Designing an antibody Fv against a DUF427 protein

The binder covers a surface made mostly of loops, with a short stretch of strand, rich in arginines and dotted with prolines and aromatic rings. It belongs to a DUF427 domain-containing protein from Nectriaceae. Every structure and binding verdict here comes from computation rather than experiment.

Target: MNVDDFPEVPRIEKIQRHVRVTYNGMEVAEASDGFWVLEQYRPPEYYLPKSSLKVPLTPTGYNPPCRFKGPRTHYSVKGPDGRLLANRVWSYEKPKPGYEALKGYVSFYARPWQSFVDGERVVPYRTDFRGGWVTAEIVGVEMTTVAI

Starting design: VH: DVQLQESGPSLVKPSQTLSLTCSVTGDSLTFDKLSWIRKFPGNRLEYMGYVLLDGETLYNPSLKSRISITRDTSKNQYYLDLNSVTTEDTATYYCANLLQFYWGQGTLVTVSA VL: DIVLTQSPATLSVTPGNSVSLSCRASQSLDLMLHWYQQKSHESPRLLIKYVDQLESGIPSRFRGRGRGTRFRLSINSVETEDFGMYFCQQSYDPPFTFGGGTKLEIK

Predicted starting complex, target first:
């Protein structure tokens, strides 16, 4: 799938893919009944139902706006060593009109997670700042030079 | 009630390494993307770079050969090292979280023989 | 890197008058544009985040607007405490660059 062919306005689609998120042996989330969001020139954002979470989420107060989807609510996750991993999981608790289907779902940045789509390890997109997961089926993305 | 505090020498000689510490207090959260910024005497601000939770960094290309940003998560401290300084590196140095809008008070570092 | 161009470089104003400061981006920033005030020997003070959200404790005479690549900071009825430097800063894509600044000074 070429990101150049994705819609200019973000589109929510059901996925037929198994998604698994771990962190250093800790199971974080696993589902096959989620969505992805496609936007032109960007890799997909994968969204899993909150019921698939195996860890508690704590809001961090970092909630930047999105002109399409609304405020992006960020969370911390307690790692297996007790340290807090902040702002690497988000949801849309107050989605704007047209994006109501995202309510009740969460999404993950690539770092620091070990994330898998149908068993394929996810690669971060550029600096991993805005999210999006890169896998082999996604083409047309410009990769970051940060990956040494 | 998060607080950031810069510390380090106020005077550094040319060709030496400028070394600063940022101490973060008032919250148990580890900052993602702790940044260093400097303000030159002409009031120009320069973004220097950041360090991530996992130790990955992003540096301003103009500084990439001289800059190192590191962290000690056990102390909740972040470090700036700038090698081979010249008088043009004289500035007020700030640590900041630009995503959540926390700033340190700044520390003036003068580079002079 | 995203370049932020501020204009004018210096703006002289009599207290009580209103001003508008410009910030132009080299690419679309969506809503990720912020405004700071900085007085001599102080840390930058956040005024406006995400284009138009007034930070708590900032007087309502400050107002932000804009979209895409063009942004403005307005100050209605400038007060003597408002003189100093003003910077725009983007958080759309790292590195999180700053504009060159506008100096607001007494006429």
């Amino acid at each position: 799938m070429n990101v150049d062919d994705f819609p200019e306005v973000p589109r929510i689609e059901k996925i037929q893919r198994h998604v698994r998120v771990t962190y250093n042996g800790m199971e974080v989330a696993e589902a096959s009944d989620g969505f992805w969001v496609l936007e032109q020139y960007r890799p997909p954002e994968y969204y899993l139902p909150k019921s698939s979470l195996k860890v508690p989420l704590t809001p961090t107060g970092y909630n930047p706006p999105c002109r399409f989807k609304g405020p992006r609510t960020h969370y911390s996750v307690k790692g297996p060593d007790g340290r807090l991993l902040a702002n690497r999981v988000w949801s849309y608790e107050k989605p704007k009109p047209g994006y109501e289907a995202l309510k009740g779902y969460v999404s993950f940045y690539a770092r620091p997670w070990q994330s898998f789509v149908d068993g394929e390890r996810v690669v971060p997109y550029r600096t991993d700042f805005r999210g999006g997961w890169v896998t082999a089926e996604i083409v047309g993305v410009e990769m970051t030079t940060v990956a040494i | 009630d998060v607080q950031l505090q810069e510390s380090g020498p106020s005077l550094v000689k040319p060709s030496q390494t400028l070394s600063l510490t940022c101490s973060v207090t008032g919250d148990s959260l580890t900052f993602d993307k702790l940044s260093w910024i400097r303000k030159f005497p002409g009031n120009r601000l320069e973004y220097m770079g950041y360090v991530l939770l996992d130790g990955e960094t992003l540096y301003n290309p103009s500084l990439k050969s001289r800059i190192s940003i590191t962290r000690d998560t056990s102390k909740n401290q972040y470090y700036l090292d700038l090698n081979s300084v010249t008088t043009e590196d004289t500035a007020t140095y700030y640590c900041a979280n630009l995503l959540q809008f926390y700033w340190g008070q700044g520390t003036l570092v003068t580079v002079s023989a | 890197d995203i370049v932020l161009t501020q204009s004018p470089a210096t703006l002289s104003v009599t207290p009580g008058n209103s001003v508008s400061l410009s910030c132009r981006a080299s690419q679309s920033l969506d809503l990720m544009l912020h405004w700071y005030q900085q007085k001599s020997h102080e840390s930058p003070r956040l005024l406006i985040k995400y284009v138009d959200q007034l930070e708590s404790g900032i007087p309502s005479r400050f107002r932000g607007r804009g979209r895409g690549t063009r942004f403005r900071l307005s100050i209605n009825s400038v007060e003597t405490e408002d003189f100093g430097m003003y910077f725009c800063q983007q958080s759309y894509d790292p590195p999180f660059t700053f504009g060159g600044g506008t100096k607001l000074e007494i006429k």

Numbering is sequential along each chain. Binder residues are marked heavy or light; all others are the target's. The reference is the best design so far, initially the starting one.

1. Problem: A variant changes heavy Leu29 to Phe, heavy Tyr50 to Asp, heavy Leu53 to Phe and heavy Leu99 to Pro. The first three originally graze Leu84, Thr127 and Ala86 respectively; heavy Leu99 rests against Tyr62 and Phe129. Does this affect binding? Solution: It doesn't appear to in the prediction, so the reference stays. Heavy Phe29 meets Leu84, and heavy Phe53 covers Leu85, Arg88, Arg111 and Pro112, but heavy Asp50 finds no partner and heavy Pro99 keeps only Tyr62. Gains and losses may cancel.

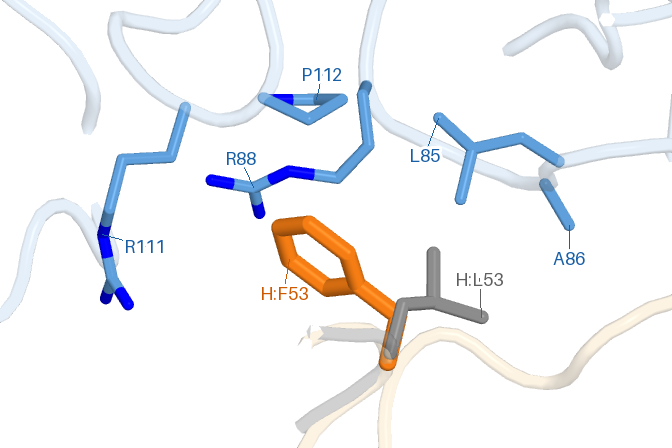
Heavy Leu53 to Phe near Leu85, Arg88, Arg111 and Pro112, with the old side chain gray, the new one orange and target residues blue. Each close-up shows one of several predicted models, with close polar atoms joined by dashes; the text goes by what most predictions agree on, which may be fewer bonds.

2. Problem: Light Asp30, in CDR-L1, forms a salt bridge with Arg67. After changing light Asp30 to Lys, does binding go down? Solution: Yes, predicted binding falls sharply, and the change is dropped. The lysine pairs with Glu39 instead and the binder shifts, probably because a positive charge suits the neighborhood of Arg67 poorly.

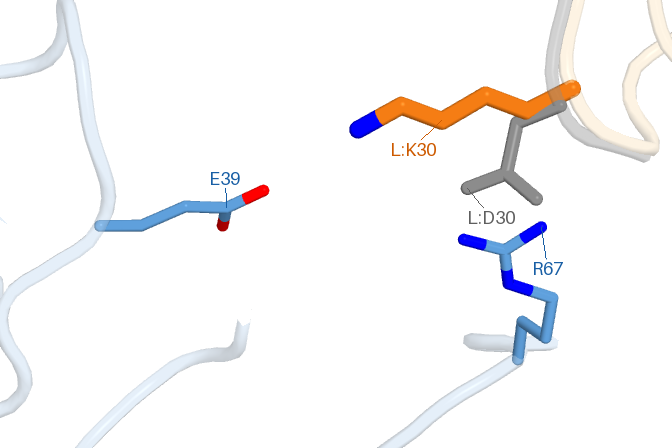
Light Asp30 to Lys, with Glu39 and Arg67.

3. Problem: Heavy Leu58 brushes Thr127, light Tyr50 lies against Pro64 and Pro65, light Ser91 grazes Phe129, and light Asp93 pairs with Arg130. Do heavy Leu58 to Val, light Tyr50 to Thr, light Ser91 to Thr and light Asp93 to Ser render the binder less effective? Solution: Yes, far less in the prediction; none is kept. Heavy Val58 reaches Ile148, but light Thr50 holds only Pro65, and the salt bridges to Arg130 and Arg67 disappear. These losses plausibly add up, though no single change can be blamed.

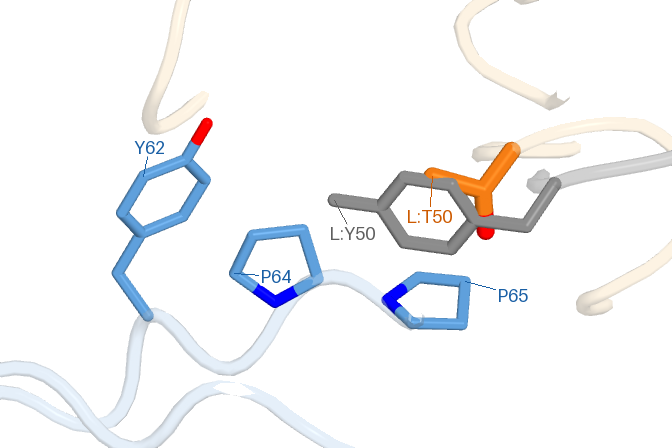
Light Tyr50 to Thr, with Tyr62, Pro64 and Pro65.

4. Problem: Light Met32 sits against Pro65. Does the light Met32 to Phe variant outperform the reference? Solution: No, predicted performance is on par, and methionine stays. The ring only skims Pro64 and Pro65, suggesting that extra bulk buys little here.

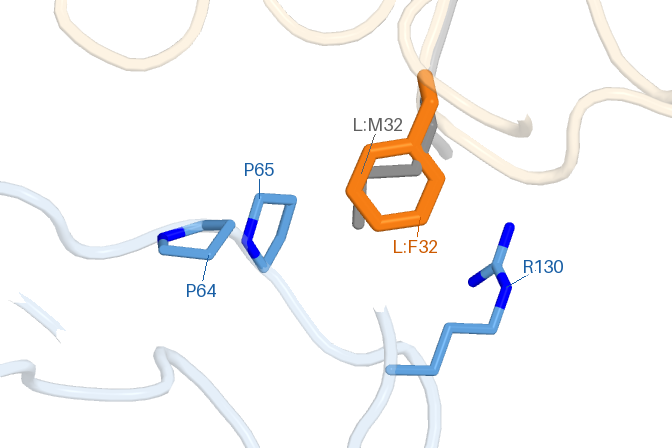
Light Met32 to Phe, with Pro64, Pro65 and Arg130.

5. Problem: Heavy Gln100 contacts Tyr62 and hydrogen-bonds to Asn87, light Asp30 pairs with Arg67, light Leu31 touches Pro65 and Arg67, and light Phe96 meets Phe129. Tell me whether heavy Gln100 to Lys, light Asp30 to Glu, light Leu31 to Phe and light Phe96 to Val together affect binding. Solution: They seem to: modelled binding weakens greatly, and all are discarded. Light Phe31 keeps both partners, but heavy Lys100 trades its own for the Thr60 backbone, and light Glu30 hardly reaches Arg67. Light Val96, heavy Lys33 and heavy Leu99 all lose Phe129. Uncovering that hydrophobic ring may be part of the cost.

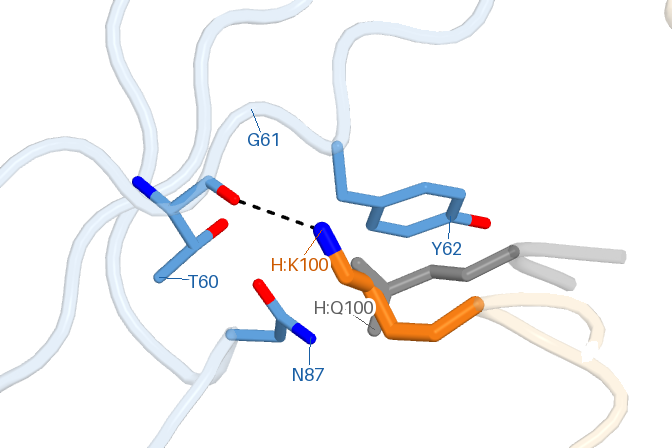
Heavy Gln100 to Lys, with Thr60, Tyr62 and Asn87.

6. Problem: Heavy Leu52, in CDR-H2, has no lasting target contact. After changing heavy Leu52 to Phe, does binding go down? Solution: No, predicted binding goes up instead, and this variant becomes the reference. The ring lies against Arg88 and Arg111, while neighboring heavy Leu53 and heavy Glu56 also gain contacts. An aromatic face suits arginine's flat, positively charged tip, which likely explains the gain.

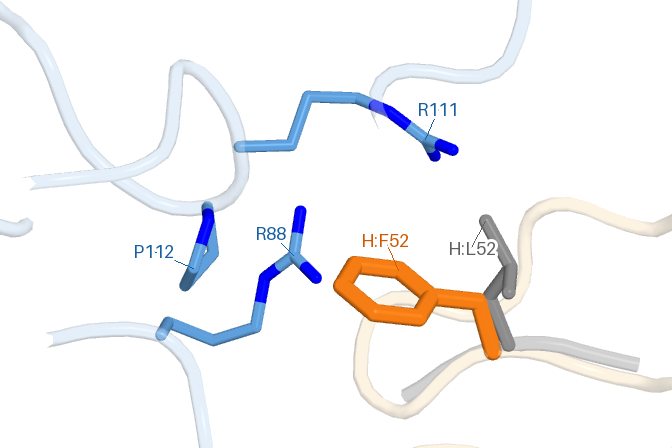
Heavy Leu52 to Phe, with Arg88, Arg111 and Pro112.

7. Problem: Light Met32 now touches both Pro64 and Pro65. Does light Met32 to Gln render the binder less effective? Solution: No, it is predicted to be about equally effective, so the reference stands. Glutamine hydrogen-bonds to the Pro65 backbone, while light Asp30 loses its salt bridge. The two may offset each other, and the position seems tolerant.

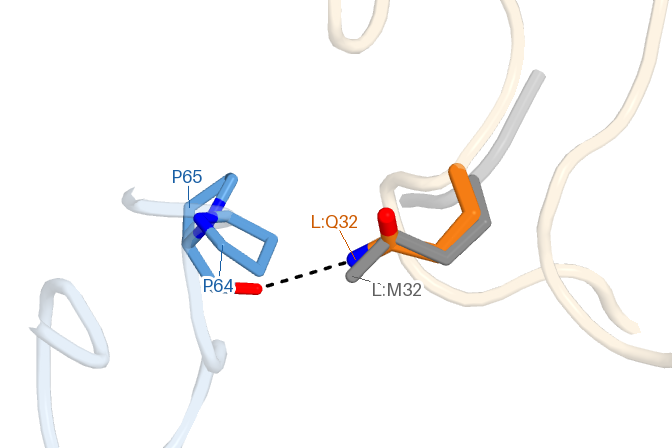
Light Met32 to Gln, with Pro64 and Pro65.

8. Problem: Light Tyr50, in CDR-L2, spans Pro64 and Pro65. Does the light Tyr50 to Leu variant outperform the reference? Solution: No, it is predicted to underperform by a wide margin, and tyrosine stays. Leucine reaches only Pro64, and heavy Gln100 loses its hydrogen bonds to Thr60 and Asn87. Prolines stack well on aromatic rings, and a hydrophobic side chain alone seems a poor substitute.

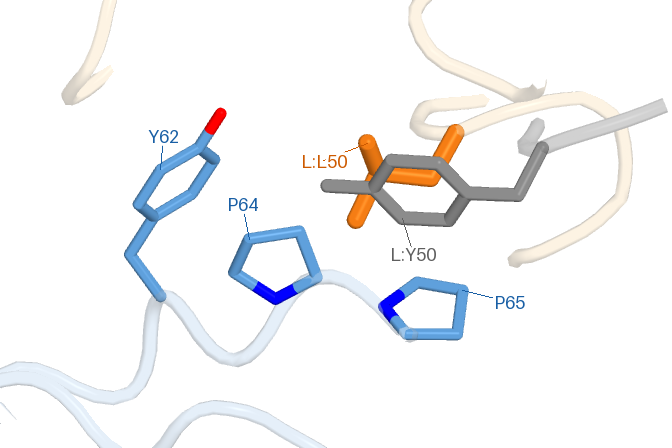
Light Tyr50 to Leu, with Tyr62, Pro64 and Pro65.

9. Problem: Heavy Leu58 now rests on Thr127. Tell me whether heavy Leu58 to Ser affects binding. Solution: It seems to: computed binding weakens, and the change is dropped. Serine has no stable partner, and heavy Asp32 loses its hydrogen bond to Asn87, although heavy Asp54 and heavy Glu56 gain contacts. Bulk here may help support the loop, but the contacts don't settle it.

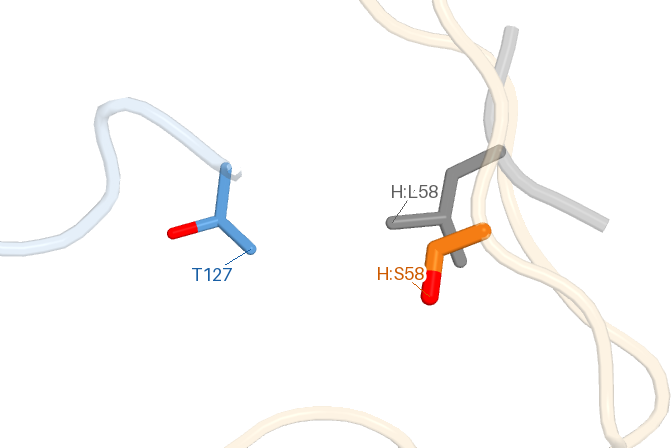
Heavy Leu58 to Ser, with Thr127.

10. Problem: Heavy Lys33 sits near the similarly charged Arg88; heavy Leu53 touches Leu85, Arg88 and Pro112; heavy Glu56 meets Arg111; and heavy Leu58 meets Thr127. After heavy Lys33 to Tyr, heavy Leu53 to Gln, heavy Glu56 to Ser and heavy Leu58 to Phe, does binding go down? Solution: No, it rises in the prediction, and all four enter the new reference. Heavy Tyr33 rests on Phe129. Heavy Gln53 lies along Leu85 and Ala86, hydrogen-bonding to the latter's backbone, and heavy Ser56 hydrogen-bonds to Arg111. Heavy Phe58 has no lasting contact, while light Asp93 gains Arg126 and Thr127. Relieving charge repulsion and adding hydrogen bonds could both help, but the credit cannot be divided.

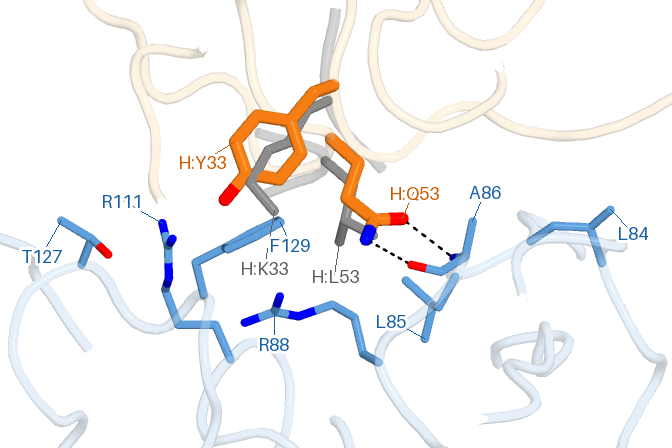
Heavy Leu53 to Gln and heavy Lys33 to Tyr, with Leu85, Ala86, Arg88 and Phe129.

11. Problem: Light Tyr50 lies across Pro64 and Pro65. Does light Tyr50 to Met render the binder less effective? Solution: Yes, much less in the prediction, so the reference holds. Methionine touches both prolines, yet heavy Asp32 loses Asn87 and heavy Asp54 loses its salt bridge with Arg111. Tyrosine's rigid ring may seat the whole binder in a way a flexible chain cannot.

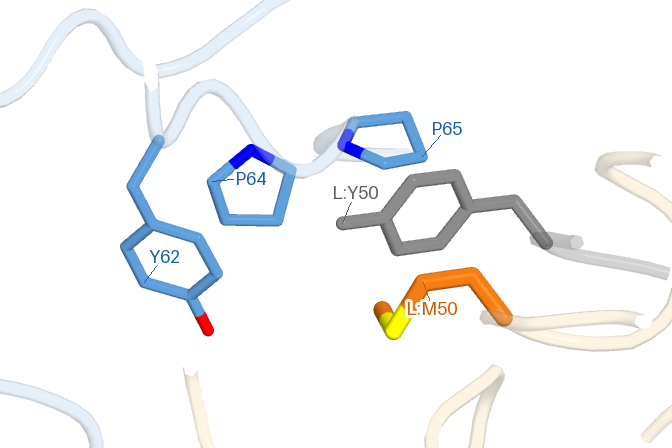
Light Tyr50 to Met, with Tyr62, Pro64 and Pro65.

12. Problem: Light Asp30 pairs with Arg67. Does the light Asp30 to Gln variant outperform the reference? Solution: No, it underperforms in the prediction and is set aside. The neutral glutamine merely grazes Glu39. Light Asp93 gains a salt bridge with Arg130, apparently too little to make up for the lost one.

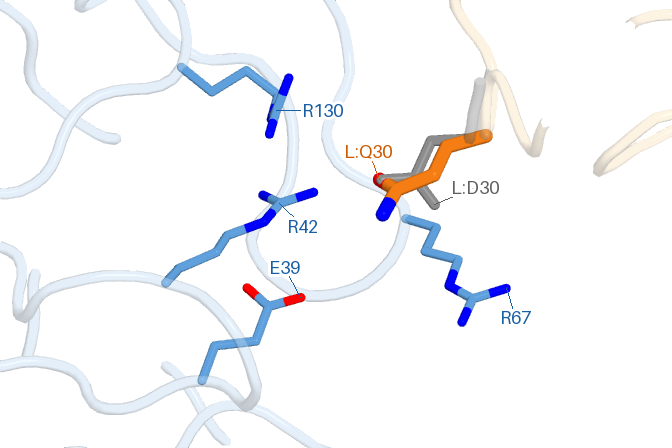
Light Asp30 to Gln, with Glu39 and Arg67.

13. Problem: Heavy Gln53 lies along Leu85 and Ala86, with a hydrogen bond to the backbone. Tell me whether heavy Gln53 to Gly affects binding. Solution: It seems to: predicted binding weakens, and glutamine stays. Glycine loses hold of the strand, and contacts with Asn87 and Arg83 also fall away. A side chain here probably helps anchor this edge.

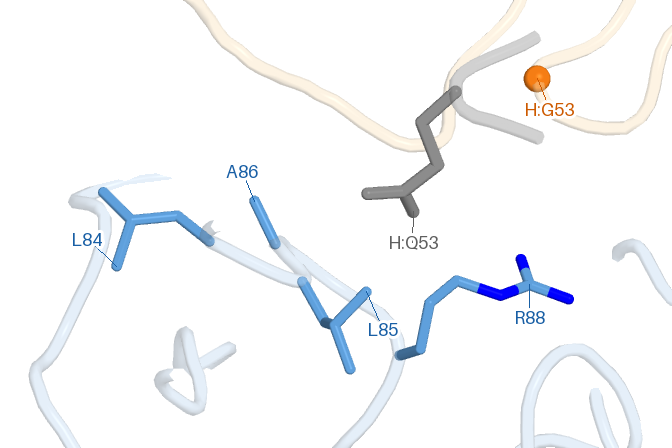
Heavy Gln53 to Gly, with Leu85 and Ala86.

14. Problem: Light Asp30 holds Arg67 through a salt bridge. After changing light Asp30 to Asn, does binding go down? Solution: Yes, modelled binding declines, and aspartate is retained. Asparagine still touches Arg67 and hydrogen-bonds to its backbone, but cannot form a salt bridge. Since the two side chains are similar in shape, charge is the likely difference.

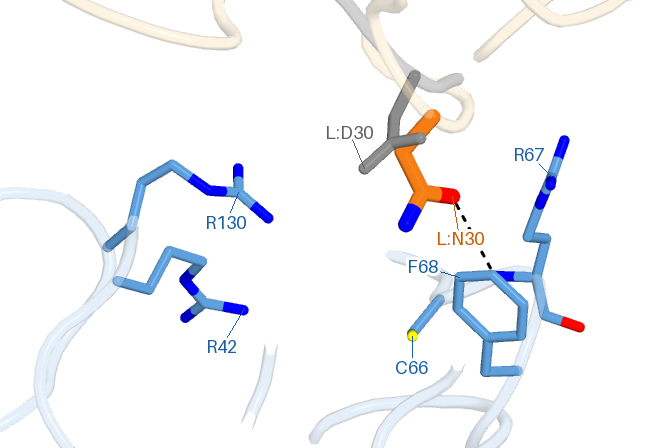
Light Asp30 to Asn, with Cys66, Arg67 and Phe68.

The best design is variant 10, predicted to bind far better than the start, with a confidently modelled interface. It carries heavy Lys33 to Tyr, Leu52 to Phe, Leu53 to Gln, Glu56 to Ser and Leu58 to Phe; its light chain is unchanged.

Final design: VH: DVQLQESGPSLVKPSQTLSLTCSVTGDSLTFDYLSWIRKFPGNRLEYMGYVFQDGSTFYNPSLKSRISITRDTSKNQYYLDLNSVTTEDTATYYCANLLQFYWGQGTLVTVSA VL: DIVLTQSPATLSVTPGNSVSLSCRASQSLDLMLHWYQQKSHESPRLLIKYVDQLESGIPSRFRGRGRGTRFRLSINSVETEDFGMYFCQQSYDPPFTFGGGTKLEIK

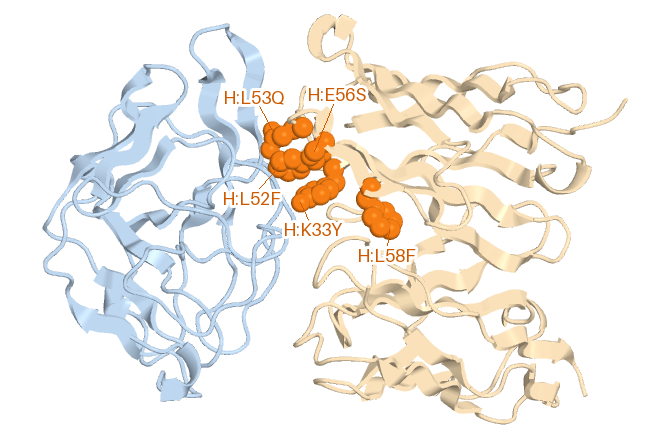
The whole final complex, with the target pale blue, the binder pale orange and side chains that differ from the start as orange spheres.

The predictions favor aromatic rings at light 50, against Pro64 and Pro65, and at heavy 52, against Arg88 and Arg111. They favor aspartate at light 30, facing Arg67, and a side chain such as glutamine at heavy 53 that reaches the Leu85 and Ala86 strand. Light 32 tolerates methionine, phenylalanine or glutamine.

Less directly tested, the best model surrounds Phe129 with heavy Tyr33, heavy Leu99, light Pro94 and light Phe96, and covers Tyr62 with heavy Leu99 and heavy Gln100. It also pairs heavy Asp54 with Arg111 and light Asp93 with Arg126. The predictions argue against removing or reversing the charge at light 30, giving up the ring at light 50, and shrinking heavy 53 to glycine or heavy 58 to serine.